Side-chain changes in a minibinder against a DUF2383 domain-containing protein

The starting design was a 68-residue minibinder, modelled with two helices lying against a DUF2383 domain-containing protein from Gammaproteobacteria. Structures and outcomes were computed rather than measured, so every statement about binding rests on a predicted interface.

Target sequence: MSGVSHNAPPPMSVTASRFCNPACLPKHGFACCAARQEPLMTDSLTSLSDLLEISRDGVDFFEHASQSVDDKRLRALFSQLAKTKASLAENLSEAVTTKSGRKGKASGPVAEFQKTYASLSSGLHKADVAQIDQLEQTEDRLHSRFHELVMDRDQTFVVRVLAKQYLAKVDPLHREIRARKRSLS

Starting design: MTLAEMIDEFINASAFLGRKAEKLKRMYENGASAEDVREAIEDLKSLSPSIFDLLEEMIEKLEEDLRA

Predicted structure:
């Protein structure tokens, strides 16, 4: 009975880069990306202030999407995502007091998320598969950032638990959105 | 991580749970819908396994320290 393995997750390694692009006469080197791994726990991205701000932007986005998308199932799923992100934002704001500093300043990663949510908010009415794909890619990047937070030993126990709780709540929602997208295509 | 640090983390987690419980009490007294009250209770409930795991880690750390 092999019914469970056929939905293998997309191969993340396709972005990897074993891709020595054969047309790569880009001016520069490919070499720089092979060596140095900037740890994904850079403070610009795993900052609690950054994740809090992105989560609040997500609440706004999914609340609007839940009212505007024409598919009833997606409206319910987006409403649940908005509630989940709102609960996380409230809990994180209580955890982001003196420890993380108050100098909030939109980093490049935060601005990237904000731009993507704004773009999707203006266009996501018809449950268009391409726009749902872009939304899923955005949520996947955010998912990875919270997963890094769960693993970050420099964070307090409460913060790591909140990240773990968030991931547990959104995973089934993301799965249902993918299933609905497939049934709409 | 030392046992003293783990105890501090438990104190902080307990205070966090206490604040969530006070919010639940106020929303119930203010007439929140049954669905909202249920969601708040489920939110509190979902933290319990992590708290139990922390307590188990504290016991393991104490035993490790006694062997040293």
């Amino acid at each position: 009975m092999s019914g469970v393995s056929h939905n293998a997750p997309p191969p993340m390694s396709v972005t990897a880069s074993r891709f020595c692009n054969p047309a790569c006469l880009p001016k520069h080197g490919f070499a720089c990306c092979a060596a140095r791994q900037e740890p994904l726990m850079t403070d610009s991205l795993t900052s609690l202030s950054d994740l809090l701000e992105i989560s609040r932007d997500g609440v706004d986005f999914f609340e609007h999407a839940s009212q505007s998308v024409d598919d009833k199932r997606l409206r319910a799923l987006f409403s649940q995502l908005a509630k989940t992100k709102a609960s996380l934002a409230e809990n994180l704001s209580e955890a982001v007091t003196t420890k993380s500093g108050r100098k909030g300043k939109a980093s490049g990663p935060v601005a990237e998320f904000q731009k993507t949510y704004a773009s999707l908010s203006s266009g996501l009415h018809k449950a268009d598969v391409a726009q749902i794909d872009q939304l899923e890619q955005t949520e996947d990047r955010l998912h990875s950032r919270f997963h890094e937070l769960v693993m970050d030993r420099d964070q307090t126990f409460v913060v790591r638990v909140l990240a773990k709780q968030y991931l547990a709540k959104v995973d089934p929602l993301h799965r249902e959105i993918r299933a609905r997208k497939r049934s709409l295509s | 991580m030392t046992l003293a640090e783990m105890i501090d983390e438990f104190i902080n987690a307990s205070a966090f749970l206490g604040r969530k419980a006070e919010k639940l009490k106020r929303m119930y007294e203010n007439g929140a819908s049954a669905e909202d009250v249920r969601e708040a209770i489920e939110d509190l409930k979902s933290l319990s396994p992590s708290i139990f795991d922390l307590l188990e880690e504290m016991i393991e750390k104490l035993e490790e320290d006694l062997r040293a």

The binder's first helix ran from target T156 and F157, past V158 and L162, to N91, E90 and E94. Its second helix lay along target F157, V161 and Q165 and formed salt bridges with K83 and K169. Each candidate was compared with the baseline, the best design so far. Changed positions always belong to the binder.

1. The first candidate changed L to A at position 54, where the second-helix leucine had packed against target F157. This was predicted to diminish binding, and the baseline stood. No reliable pose emerged, but alanine was probably too short to cover the aromatic ring.

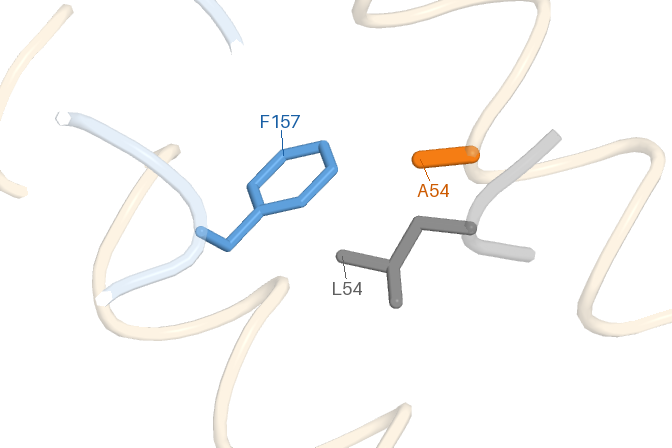
L to A at position 54 beside target F157, with the old side chain in gray, the new in orange and the target in blue. In every panel, a dashed line is a polar contact in that particular model; a bond that most other predictions lack is treated as absent in the text.

2. Two second-helix changes followed, D to Y at position 43 and S to L at position 46. D43 had formed a salt bridge with target K169, and S46 a hydrogen bond with Q165. Predicted binding fell, and neither was kept. The pose was uncertain; bulky, uncharged replacements may have suited this polar patch poorly, though their effects could not be separated.

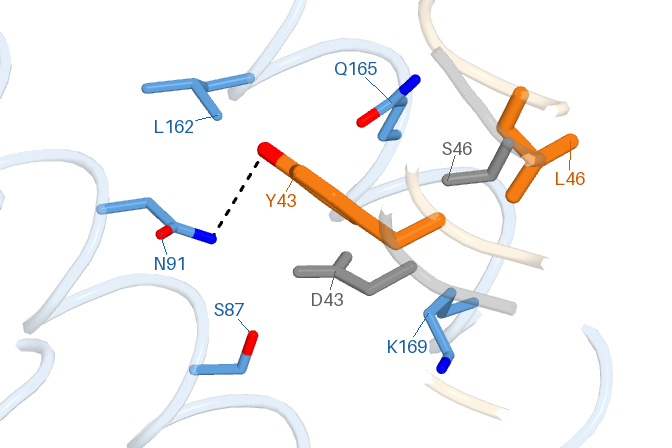
D to Y at position 43 and S to L at position 46, with target S87, N91, L162, Q165 and K169.

3. The next change was E to R at position 9, in the first helix. The glutamate had rested on target T156 and F157 and hydrogen-bonded to the F157 backbone. Arginine was predicted to diminish binding sharply and was discarded. The model gave no dependable pose, but a long, positive side chain might be unwelcome near target R153 and R160.

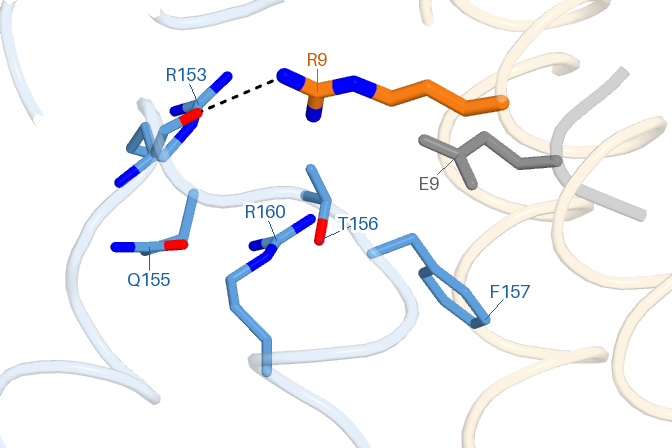
E to R at position 9, with target R153, Q155, T156, F157 and R160.

4. This candidate combined K to S at position 20 with S to H at position 50. K20 had hydrogen-bonded to target N91, while S50 lay against V161. Predicted binding was about the same, so the baseline remained. In a shifted pose, S20 had no lasting contact, H50 reached target F157, V161 and K164, and binder D36 paired with target K83. Gains and losses may have cancelled.

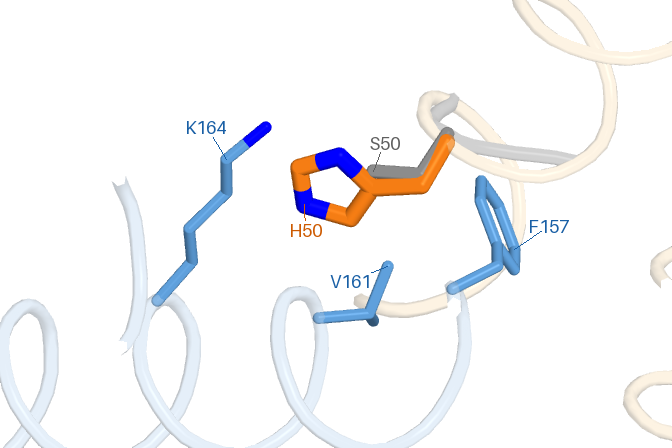
S to H at position 50, with target F157, V161 and K164 and the old binder laid onto the new pose.

5. R to N at position 19 came with L to Y at position 47. R19 had only grazed target E94, and L47 had packed against Q165. The pair left predicted binding essentially unchanged and was not adopted. N19 brushed target T98, while Y47 hydrogen-bonded to N91 and lay against V161, L162 and Q165. The binder shifted and its E9 left target T156, perhaps offsetting the tyrosine's wider reach.

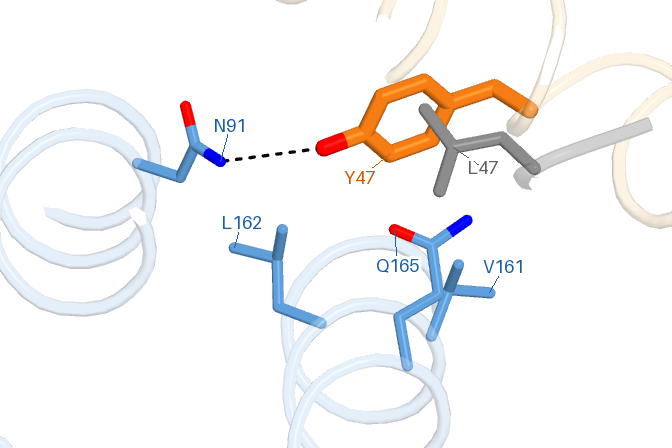
L to Y at position 47, with target N91, V161, L162 and Q165.

6. The sixth candidate carried F to R at position 16 and L to F at position 54. F16 had sat against target N91, V158 and L162, and L54 against F157. A large drop in binding was predicted, and both were rejected. No trustworthy pose was found. Placing a charge against nonpolar V158 and L162 was a plausible cause, although the larger ring at position 54 could have contributed.

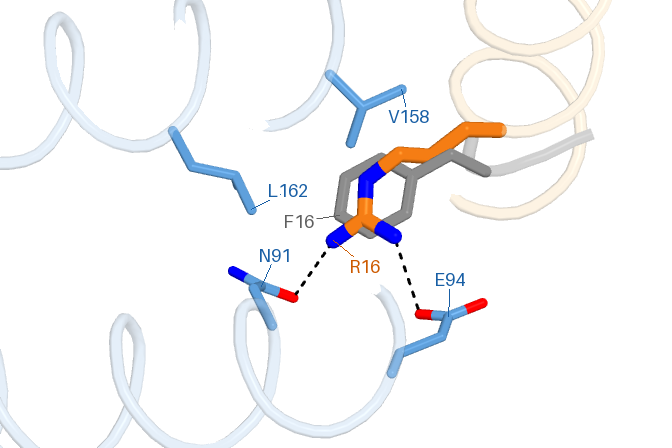
F to R at position 16, with target N91, E94, V158 and L162.

7. E to L at position 9 was paired with R to K at position 19. E9 had supplied packing and a backbone hydrogen bond at target T156 and F157, whereas R19 scarcely met E94. These changes were predicted to diminish binding greatly, leaving the baseline in place. The pose was unresolved. Since the change at position 19 was conservative and peripheral, loss of a polar group at position 9 seemed the likelier cause.

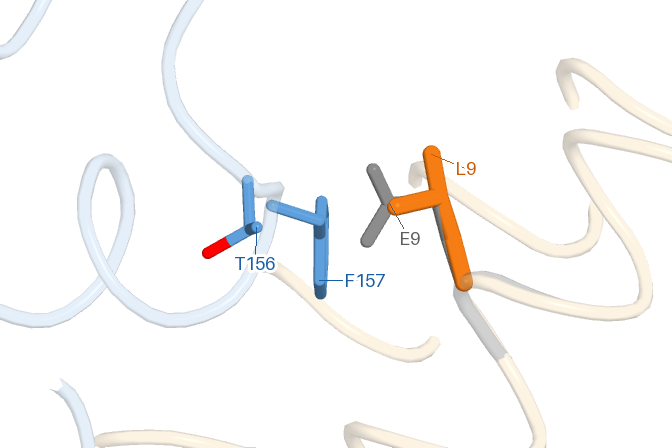
E to L at position 9, with target T156 and F157 and the variant laid onto the earlier design's pose.

8. The eighth candidate changed E to H at position 9 and L to V at position 54. Both original residues had touched target F157, with E9 also meeting T156. Together they were predicted to boost binding, and this became the baseline. H9 packed against T156 and F157 without the backbone hydrogen bond, and V54 stayed on F157. As the pose shifted, binder M6 and F10 replaced A13 on F157, binder L47 reached target V161, and binder K23 lost target E90. Fuller enclosure of F157 may have explained the gain.

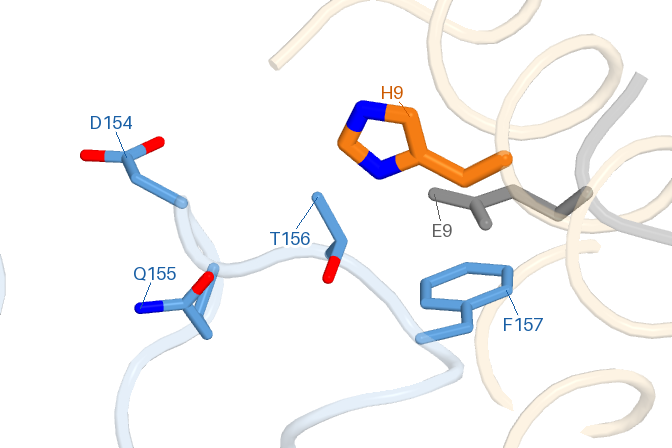
E to H at position 9, with target D154, Q155, T156 and F157.

9. Next came S to L at position 14 and S to Y at position 50. S14 had made no stable target contact, and S50 had touched V161. Predicted binding rose, and both changes were carried forward. L14 remained off the interface, while Y50 spread across target V161, K164 and Q165. Its broad ring probably outweighed several lost contacts, including a salt bridge from binder E60 to target R153, though it was never introduced alone.

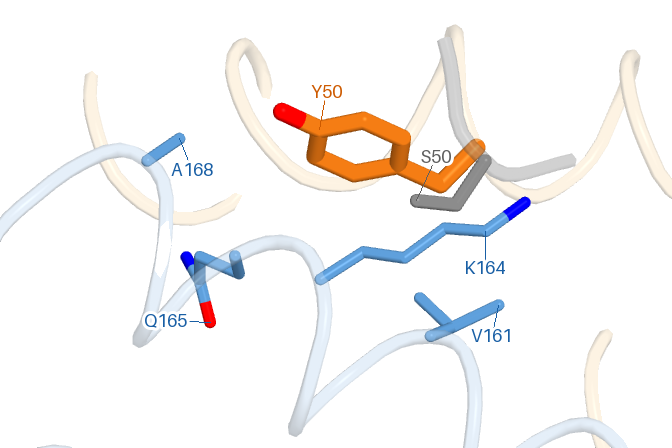
S to Y at position 50, with target V161, K164, Q165 and A168.

10. This candidate joined H to L at position 9 with F to E at position 16. H9 had packed against target T156 and F157, and F16 against N91, V158 and L162. Binding was predicted to be much weaker, and the baseline was retained. No credible pose resulted. Either change could have been responsible, since one removed polarity beside the target loop and the other put a charge on a nonpolar patch.

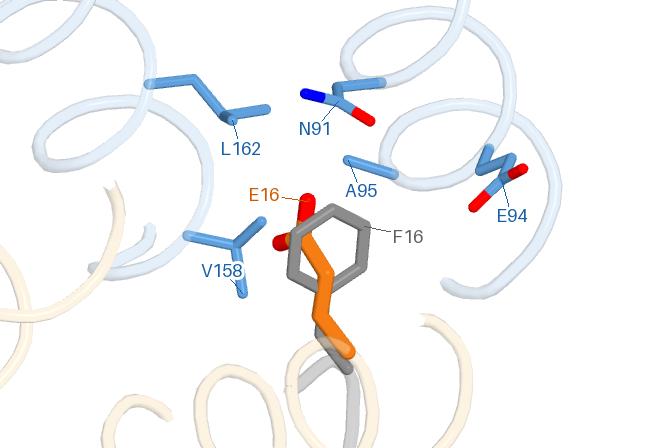
F to E at position 16, with target N91, E94, A95, V158 and L162 and the variant laid onto the earlier design's pose.

11. The changes here were K to R at position 23 and D to E at position 43. In this baseline, K23 had paired with target E90 and E94, while D43 engaged Q165 and K169. The prediction showed no clear difference in binding, so neither was taken up. R23 kept only E94, which binder F16 and R19 now also engaged. E43 kept both partners and added a hydrogen bond to target N91. Preserving the charges apparently sufficed, and the added contacts brought no evident benefit.

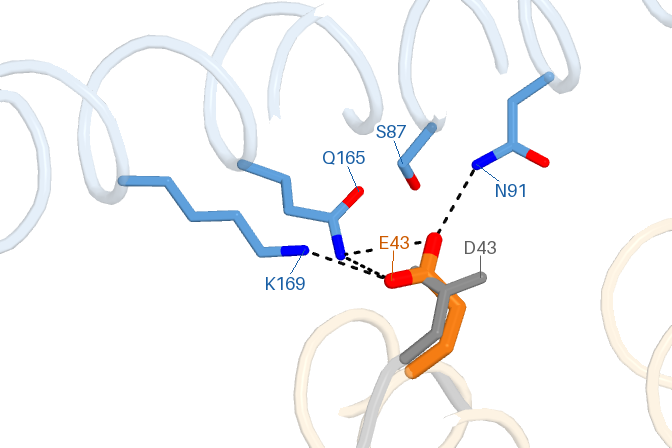
D to E at position 43, with target S87, N91, Q165 and K169.

12. D to T at position 43 accompanied Y to I at position 50. D43 had bonded to target Q165 and K169, and Y50 had covered V161, K164 and Q165. The combination was predicted to diminish binding substantially and was set aside. T43 made no steady contact, I50 touched only V161, and binder F10 and M58 left target F157. New contacts with target E94 apparently could not compensate for a loosened second helix.

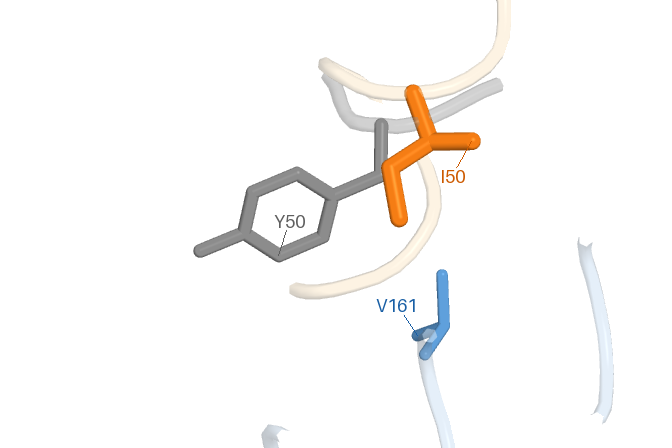
Y to I at position 50, with target V161 and the old binder laid onto the new pose.

13. This candidate changed H to N at position 9 and F to L at position 16. H9 had lain on target T156 and F157, and F16 on N91, V158 and L162. Predicted binding declined steeply, and the baseline held. N9 retained both contacts and hydrogen-bonded to the F157 backbone, but L16 reached only L162. This pointed to the lost phenyl ring, without clearing the asparagine.

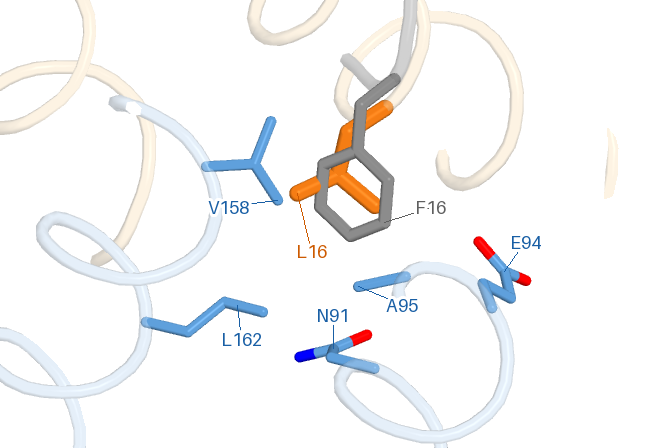
F to L at position 16, with target N91, E94, A95, V158 and L162.

14. A single change, V to L at position 54, restored the starting residue where valine had packed against target F157. It was predicted to boost binding and gave a new baseline. L54 also met F157, while binder F16 gained target E94 and binder E60 regained R153. Leucine's extra reach probably fitted better, suggesting that histidine rather than valine had driven the gain in candidate 8.

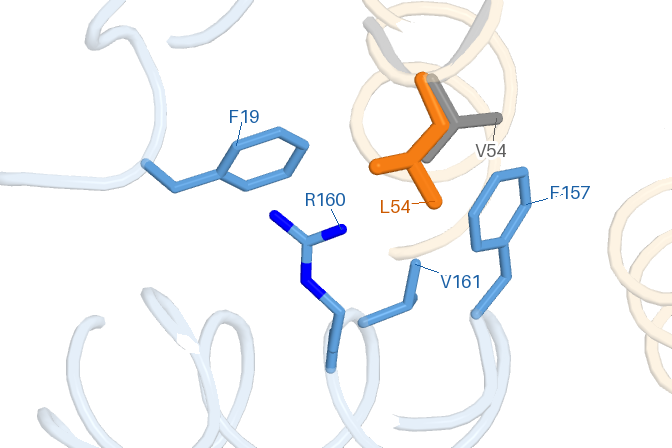
V to L at position 54, with target F19, F157, R160 and V161 and the old binder laid onto the new pose.

15. S to M at position 48 was combined with I to S at position 51, both in the second helix. S48 had no persistent target contact, whereas I51 packed against V161. A marked loss of binding was predicted, and both were dropped. Neither new residue engaged the target, and binder E57 lost its salt bridge to target R153. Binder L47 and L54 reached V161 but seemingly could not replace the isoleucine.

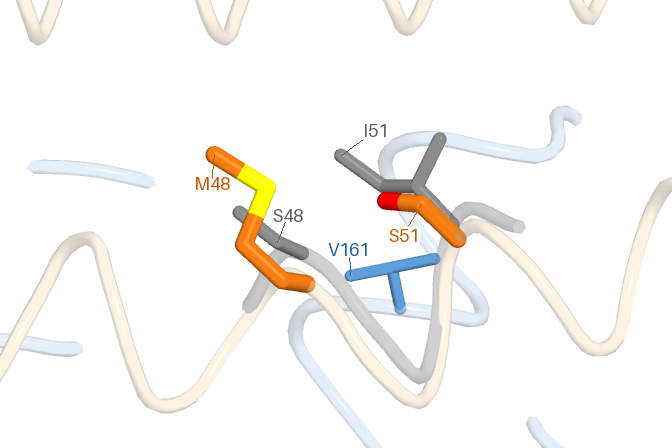
I to S at position 51 and S to M at position 48, with target V161.

16. N to D at position 12 was tested with I to S at position 51. N12 had lightly brushed target V158, and I51 had rested on V161. These too were predicted to diminish binding heavily, so the baseline was kept. D12 remained marginal, and S51 again lost V161, which binder L47 contacted instead. Two large declines sharing this serine implicated the loss of nonpolar bulk at position 51, though neither isolated it.

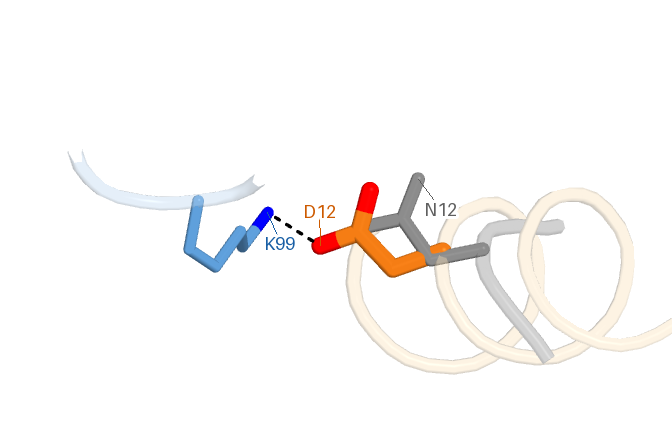
N to D at position 12, with target K99.

The best design was candidate 14, which differed from the start by H9, L14 and Y50. It had a confidently modelled interface and was predicted to bind far better than the starting design.

Final design: MTLAEMIDHFINALAFLGRKAEKLKRMYENGASAEDVREAIEDLKSLSPYIFDLLEEMIEKLEEDLRA

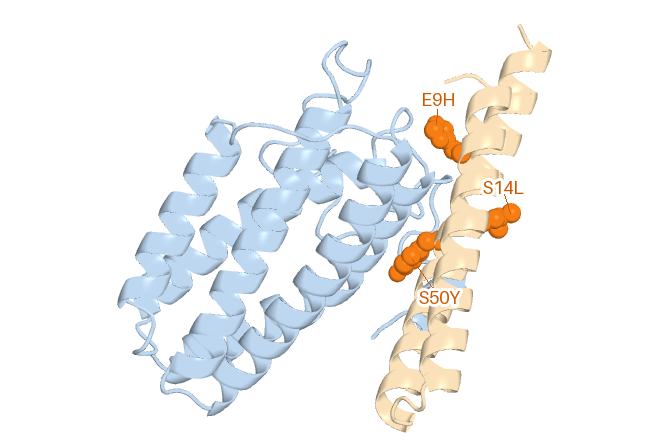
The final complex, with the target in pale blue, the binder in pale orange and side chains that differ from the start as orange spheres.

Overall, the predictions favored nonpolar cover for target F157, V158, V161 and L162. Binder M6, F10, L54 and M58 surrounded F157, with leucine preferred at position 54 over alanine or valine. The best design also had histidine at position 9 against T156 and F157, phenylalanine at 16 over V158 and L162, tyrosine at 50 across V161, K164 and Q165, and isoleucine at 51 on V161. Around this core, it placed acidic residues at 39, 43, 57 and 60 facing target K83, K169, R153 and R160, and hydrogen-bonding residues at 20 and 46 facing N91 and Q165. The predictions argued against arginine at position 9 and, less directly because the changes came in pairs, against leucine at 9, a charged or smaller residue at 16, loss of the acid at 43, isoleucine at 50 and serine at 51.